Single replacements in a minibinder against a putative amidase domain

The target is a putative amidase domain-containing protein from Suipraeoptans intestinalis, or possibly one domain of it: MAYFAYEYDCTNFASQIVHWAGMTPIRTQWQWNGTEQARRCWNVAHDFIEYWTLERGYNGGAYLTKADAKRHALPGDLIGYMDKKDYKIWHVTFVQSKSNGKIYVSQHTGDRYNEDWDGIDINNSTCIIVRF

The starting design is a minibinder of 93 residues: NRRAKIEKLRRAGNRLKYLIRILFEFPNGGGGPGGSASIEAVIEMLEEHLEEYEEELEEYEASDDEDDEELAEVLEELIEEIEEILQELEDLQ

This is the structural model for those sequences.
């Protein structure tokens, strides 16, 4: 039950970042109060990541290990976390900075601000990068 | 619950196709280890998942429960999709 609340909060935060970065909501595609599909793309991690990588083309690659994702992540990226068994993306974080080979992320639901990613458990997920 | 599990399995095939697409649509990350996942790494991952799904299928096929028969059918479809993807990936090597 808490899983859906967790997913919604993290994705709404990511959508707000993307909106403030300059992307325009589209009522039928990605908008907090748009059509059902648009609300899912705004609030549901899997739909959000698919939209920005596949539909909008901001694909930054998929990485099967945390170490590979860390090497390739850049500030401004979003990272979606895909379960390896059912391929569902269940969480999203924002890469706020990178220094000395480490990345620092911000997220809601388990709020973290510019926190060292090395210490964050991603449940051995495949990492999907959105790069604008 | 079982209906939720059936729905999850039916969606997994589409999600896997999504993953495969974004793996191959990302421009090559430039020659170092750790570009977007290699074809070999994806094959290894899928073979491991296939083994796990085949074990789960055996469990459902041994059951007398009618609802487990539907789970078996859905899982067989997912296994077939994985096998088709594996063949396509092996053909690319």

The binder meets the target in three places. Its first helix lies across the target's helical residues H46, E50, T53 and L54 and reaches M82 on a strand. The glycine-rich loop that follows runs past target N59 and along the strand from G60 to A62. Its second helix faces target L64 and the target loop from K84 to K88, which the first helix also touches.

All structures and binding outcomes here come from computational prediction, and none has been measured. Each variant makes one replacement in the running best, which at first is the starting design.

We begin with L23E in the first helix, where the leucine rests against target A62. Introducing it greatly decreases the predicted affinity. The glutamate hardly reaches A62, and the backbone hydrogen bonds from binder G34 and G35 to target H72 disappear. The likely problem is that a carboxylate is costly to desolvate, and an alanine methyl group offers it nothing in return.

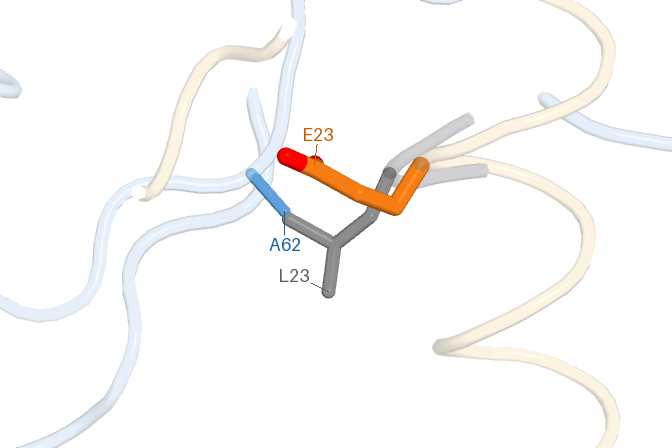
L23E beside target A62, with the old side chain in gray, the new one in orange and the target in blue. In every panel, a dashed line is a polar contact in that particular model; a bond that most other predictions lack is treated as absent in the text.

F26E replaces a loop phenylalanine that lies over target N59, G60 and G61. Its predicted effect on binding is essentially null. The glutamate finds no lasting partner and the bonds to target H72 go, but binder P27 now sits against G60, and binder N28 forms a backbone hydrogen bond with N59. The loop seems able to make up for the missing ring.

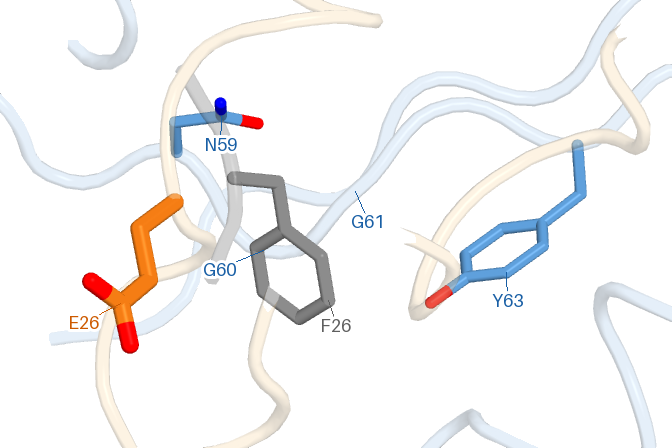
F26E with target N59, G60, G61 and Y63.

F26H puts a smaller, more polar ring in place of the phenylalanine on that same stretch. It leaves modelled binding about unchanged. The histidine only grazes target N59, and binder G35 lets go of target H72. Again the phenylalanine's packing looks dispensable.

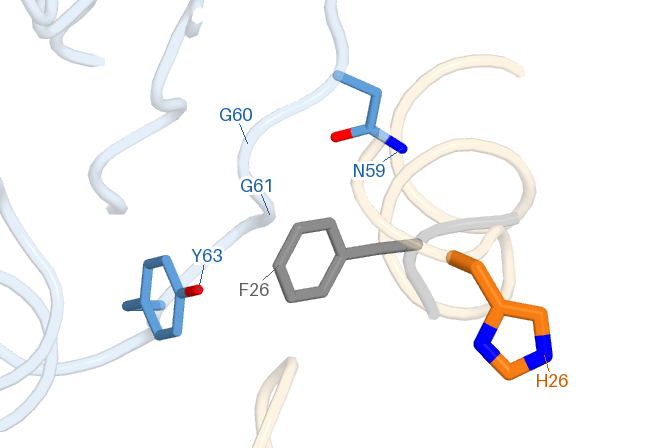
F26H with target N59 to G61 and Y63.

G35A adds a methyl group to a loop glycine whose backbone bonds to target H72. The prediction: no real change in binding. Neither binder G34 nor the new alanine holds H72, and the backbone bond between binder A37 and target A62 is lost too. I infer that these loop hydrogen bonds contribute little on balance.

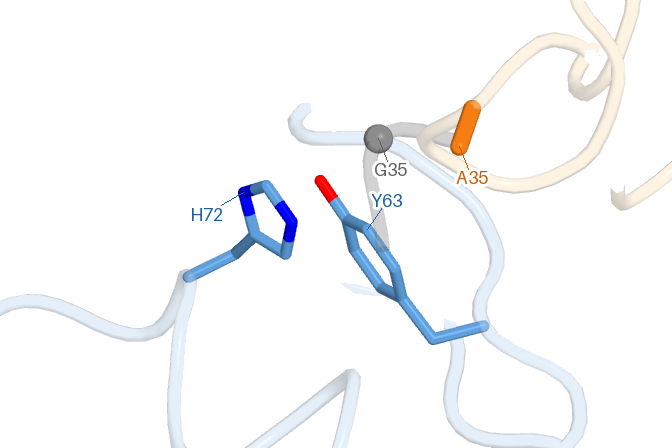
G35A near target Y63 and H72.

Back in the first helix, I22H replaces an isoleucine that packs against target T53 and N59 and bonds to N59 through its backbone. This renders the binder far less potent in predicted binding. The variant cannot be placed reliably on the target, so there are no new contacts to read. A flat, polar ring may simply be a poor substitute for a compact aliphatic group here.

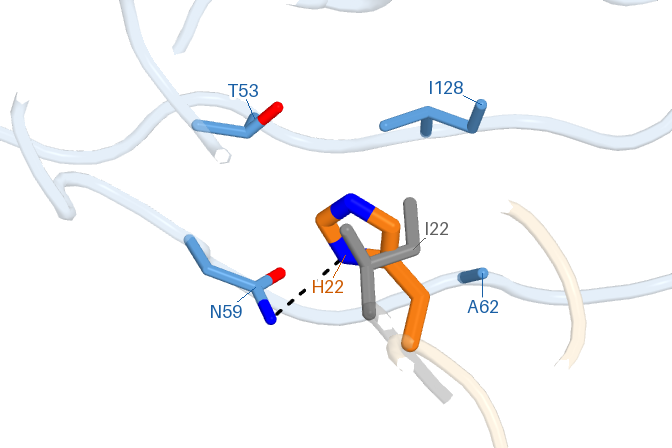
I22H with target T53, N59, A62 and I128.

H49L is in the second helix, where the histidine leans on target Y87 and hydrogen-bonds to it and to the backbone of target K84. Introducing leucine decreases the computed affinity. It only brushes Y87, and the bonds to target H72 are lost, although binder R15 gains one to the backbone of target D86. Leucine's side chain cannot hydrogen-bond, which probably suits this polar spot badly.

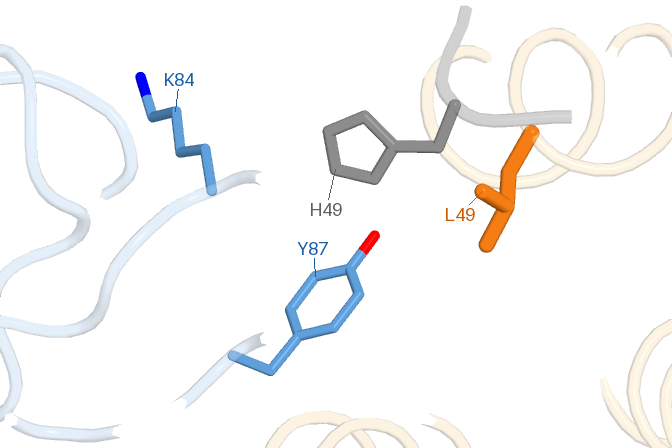
H49L facing target K84 and Y87.

I22F exchanges the isoleucine on target T53 and N59 for a larger hydrophobic group. The predicted effect is strongly unfavorable. Yet the phenylalanine keeps the old contacts and adds target G61, A62 and I128, while binder F26 comes off G60 and binder G35 off H72. Touching more of the target need not mean fitting it better. Since histidine also fares badly, I suspect that the size and shape of a ring are the trouble.

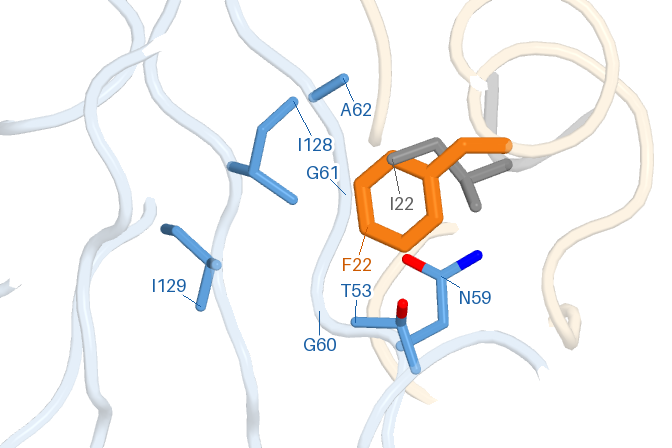
I22F among target T53, N59 to A62, I128 and I129.

F26W enlarges the ring that covers target N59 to G61. It weakens binding in the prediction. Tryptophan keeps N59 and G61 but not G60, binder I22 loses its backbone bond to N59, and the loop releases target H72. Glutamate and histidine are tolerated here, so the cost probably comes from extra bulk disturbing the neighbors.

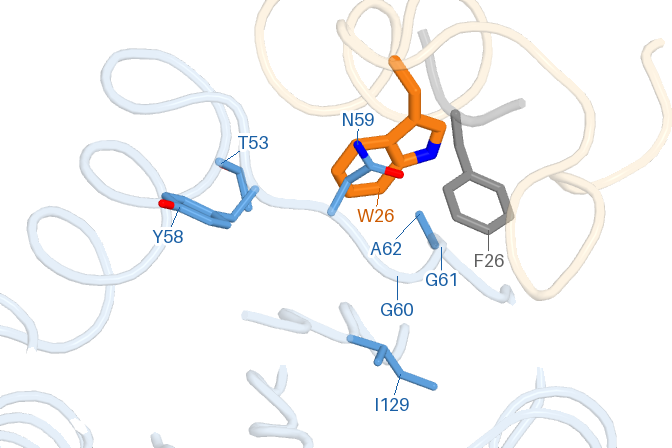
F26W with target T53, Y58 to A62 and I129.

L23V shortens the leucine on target A62 while keeping the position nonpolar. The computed result: much the same binding. Valine scarcely meets A62, binder I22 picks up target G61, and binder G35 loses target H72. Glutamate gives up the same packing at a far greater cost, which points to its charge as the likelier culprit.

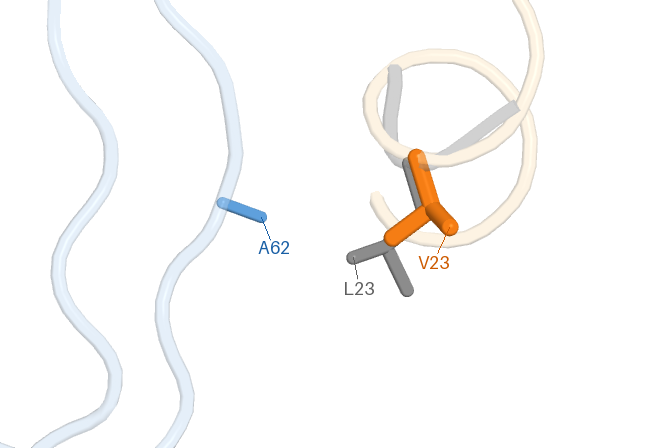
L23V beside target A62.

R15K changes a first-helix arginine that lies against target H46, Y87 and K88. It renders the binder neither appreciably more nor less potent in modelled binding. Lysine touches the same residues, presumably because its long chain packs much as arginine's does. The binder loop's bonds to target H72 and from A37 to target A62 drop out, again without evident cost.

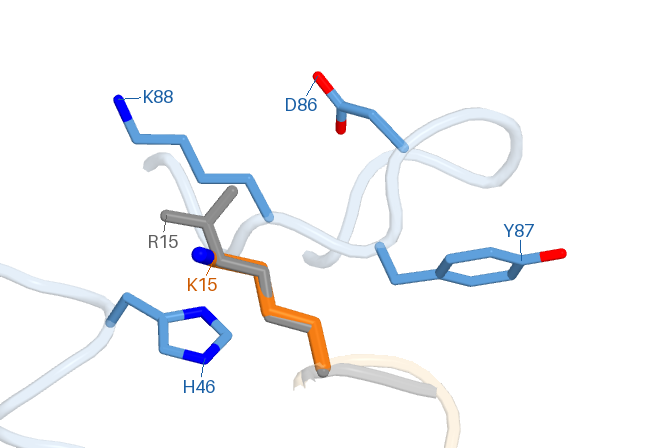
R15K with target H46, D86, Y87 and K88.

One helical turn along, L19Q puts an amide where leucine meets target M82. Introducing it sharply decreases the predicted affinity, and no dependable bound arrangement emerges. The side chains are similar in size, so the likeliest explanation is that the methionine needs a nonpolar partner.

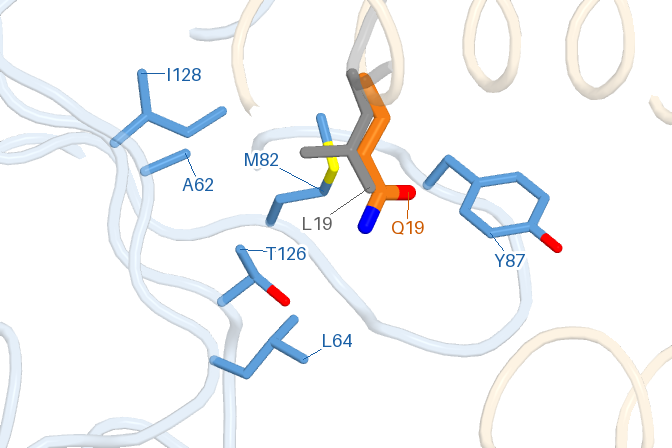
L19Q with target A62, L64, M82, Y87, T126 and I128.

M45I replaces the second-helix methionine that rests on target L64. The computed effect on binding is unfavorable. Isoleucine makes no persistent contact with the target, and the loop's bonds to target H72 go as well. Being hydrophobic is apparently not enough, as the shorter, beta-branched side chain seems to lack methionine's reach.

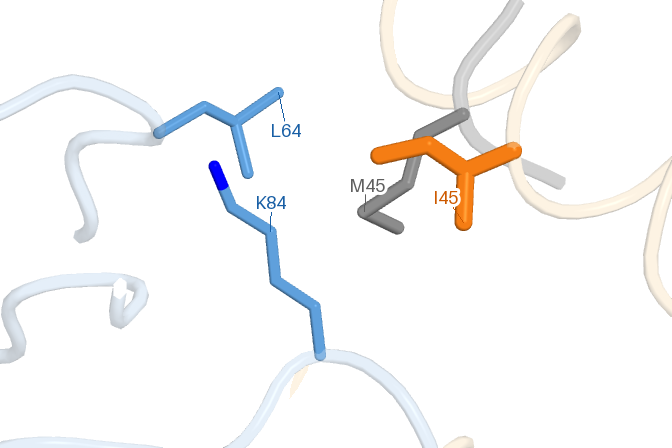
M45I near target L64 and K84.

L16A trims a first-helix leucine that touches target Y87. It leaves predicted binding essentially unchanged. Alanine still contacts the tyrosine and binder L19 now joins it there, while binder G35 loses target H72. The neighboring leucine may be covering for the missing bulk.

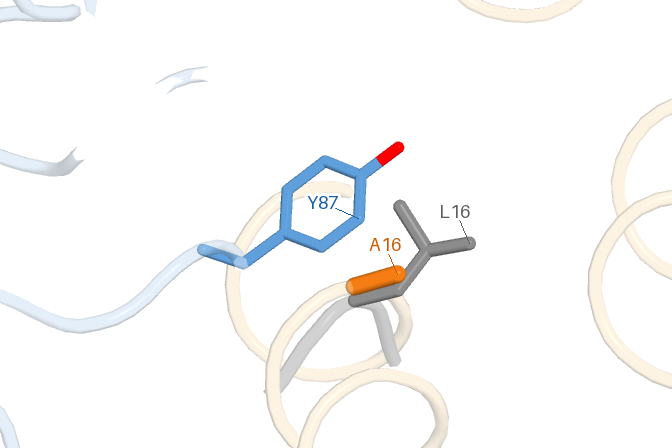
L16A beside target Y87.

G29F puts an aromatic ring on a loop glycine that has no regular contact with the target. The prediction: a better binder. The phenylalanine has no regular contact either, so the contacts do not explain the gain. Replacing glycine might restrict the loop's conformations, but that is conjecture. This variant becomes the running best, and G29F is carried forward.

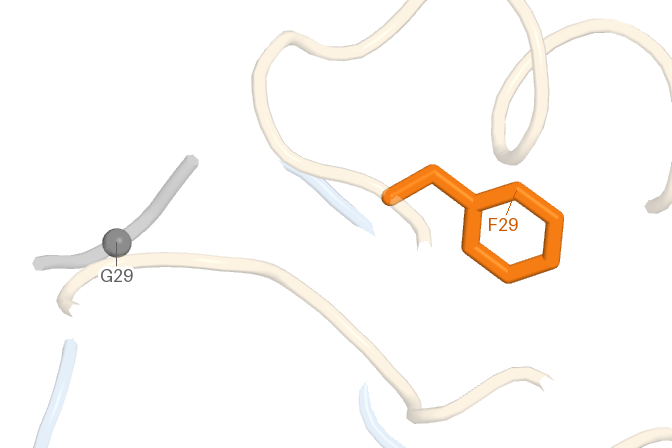
G29F, with the previous binder laid onto the new pose and no target residue near enough to draw.

On that background, R15N shortens the arginine that packs against target H46, Y87 and K88, its positive charge close to that of K88. The replacement leaves the binder about equally potent in the prediction. Asparagine keeps H46 and Y87, gives up K88, and hydrogen-bonds to H46 and the backbone of target D86. New bonds and reduced repulsion may just offset the lost packing. Arginine stays.

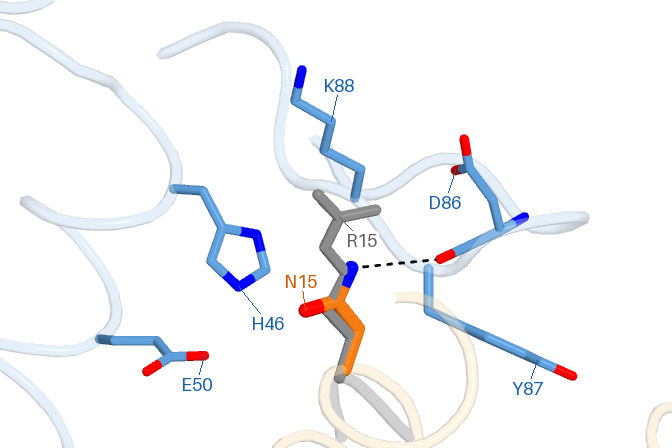
R15N with target H46, E50, D86, Y87 and K88.

H49E puts an acid in place of the histidine bonded to target Y87 and the K84 backbone. Introducing it leaves the predicted affinity about level with the running best. Glutamate only skims target K84, K85 and Y87, and binder L19 gains contact with Y87. Attraction to the nearby lysines could compensate for the lost bonds, which is something leucine cannot offer.

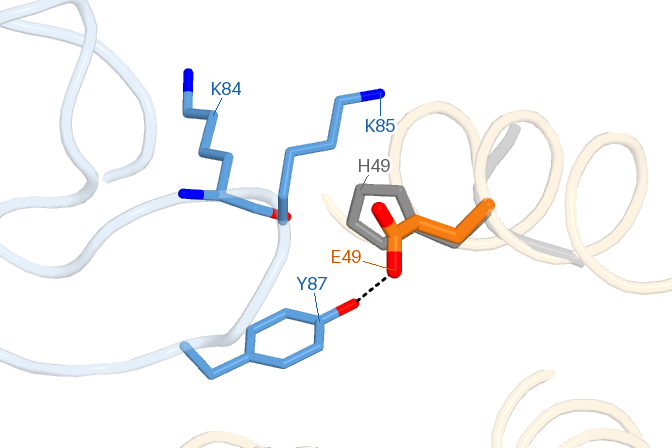
H49E facing target K84, K85 and Y87.

H49N swaps the same histidine, with its hold on target K84 and Y87, for a small neutral amide. The predicted effect is favorable. Asparagine keeps the hydrogen bonds to the K84 backbone and to Y87, though it no longer packs against the tyrosine. Binder V42 now meets target L64, binder M45 reaches K84, and binder Y53 recovers the bond to the target K85 backbone that it has in the starting design. The smaller residue probably lets the second helix settle closer. H49N joins G29F in the running best.

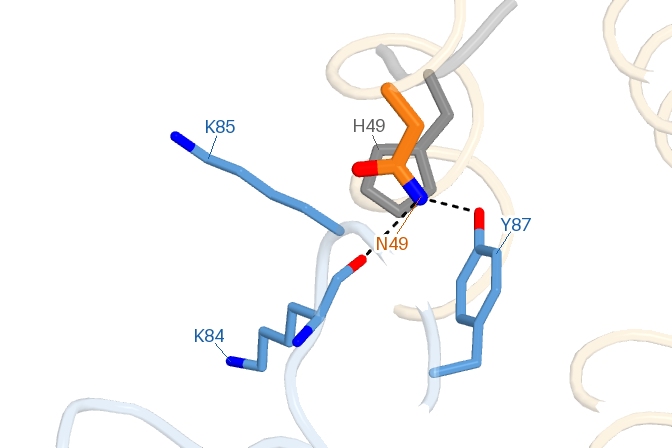
H49N facing target K84, K85 and Y87.

S38N changes a loop serine that makes no consistent contact with the target. The modelled outcome: no appreciable change in binding. Asparagine finds no partner either, and the backbone bond from binder A37 to target A62 is lost. A swap between small polar residues probably matters little here, and serine is retained.

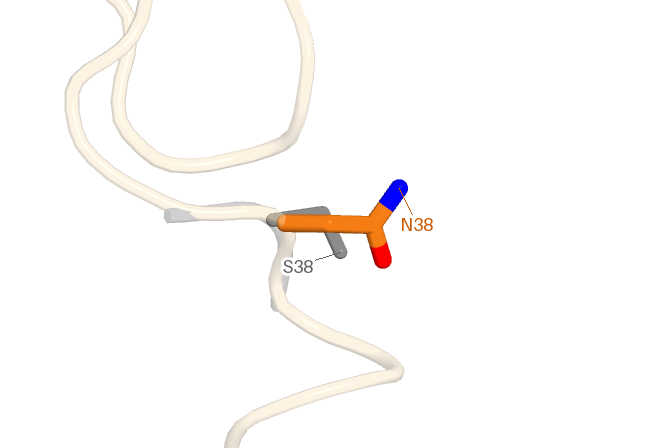
S38N, with no target residue near enough to draw.

The best design overall carries G29F and H49N, and is predicted to bind far better than the start: NRRAKIEKLRRAGNRLKYLIRILFEFPNFGGGPGGSASIEAVIEMLEENLEEYEEELEEYEASDDEDDEELAEVLEELIEEIEEILQELEDLQ

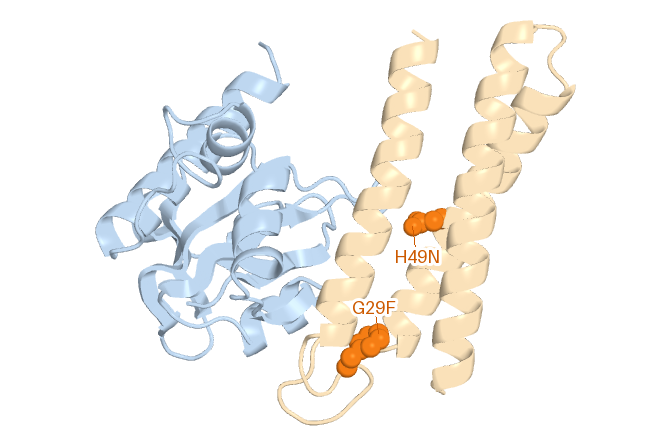
The whole final complex, with the target in pale blue, the binder in pale orange and the G29F and H49N side chains as orange spheres.

Against this target, the predictions favor aliphatic side chains along the binder's first helix: L19 on target M82, I22 between target N59 and I128, and leucine or valine at 23 near target A62. The polar or charged replacements tried at these positions are all very costly, as is phenylalanine at 22. Binder positions 15 and 16 are more forgiving, accepting lysine or asparagine at the former and alanine at the latter. Binder Y18 and R21 cover the target helix around L54, but no variant tests them.

On the second helix, the predictions prefer methionine to isoleucine at 45, for reaching target L64 and K84. At 49 they favor a small polar residue that can hydrogen-bond to target Y87 and the K84 backbone. Asparagine does best, histidine and glutamate are acceptable, and leucine is one to avoid.

In the binder loop, they favor phenylalanine over glycine at 29, for reasons the contacts leave open, and tolerate glutamate or histidine at 26 but penalize tryptophan. The loop's hydrogen bonds to target H72 can be lost with little predicted effect, so they deserve less protection than the nonpolar face of the first helix and the polar fit of the second.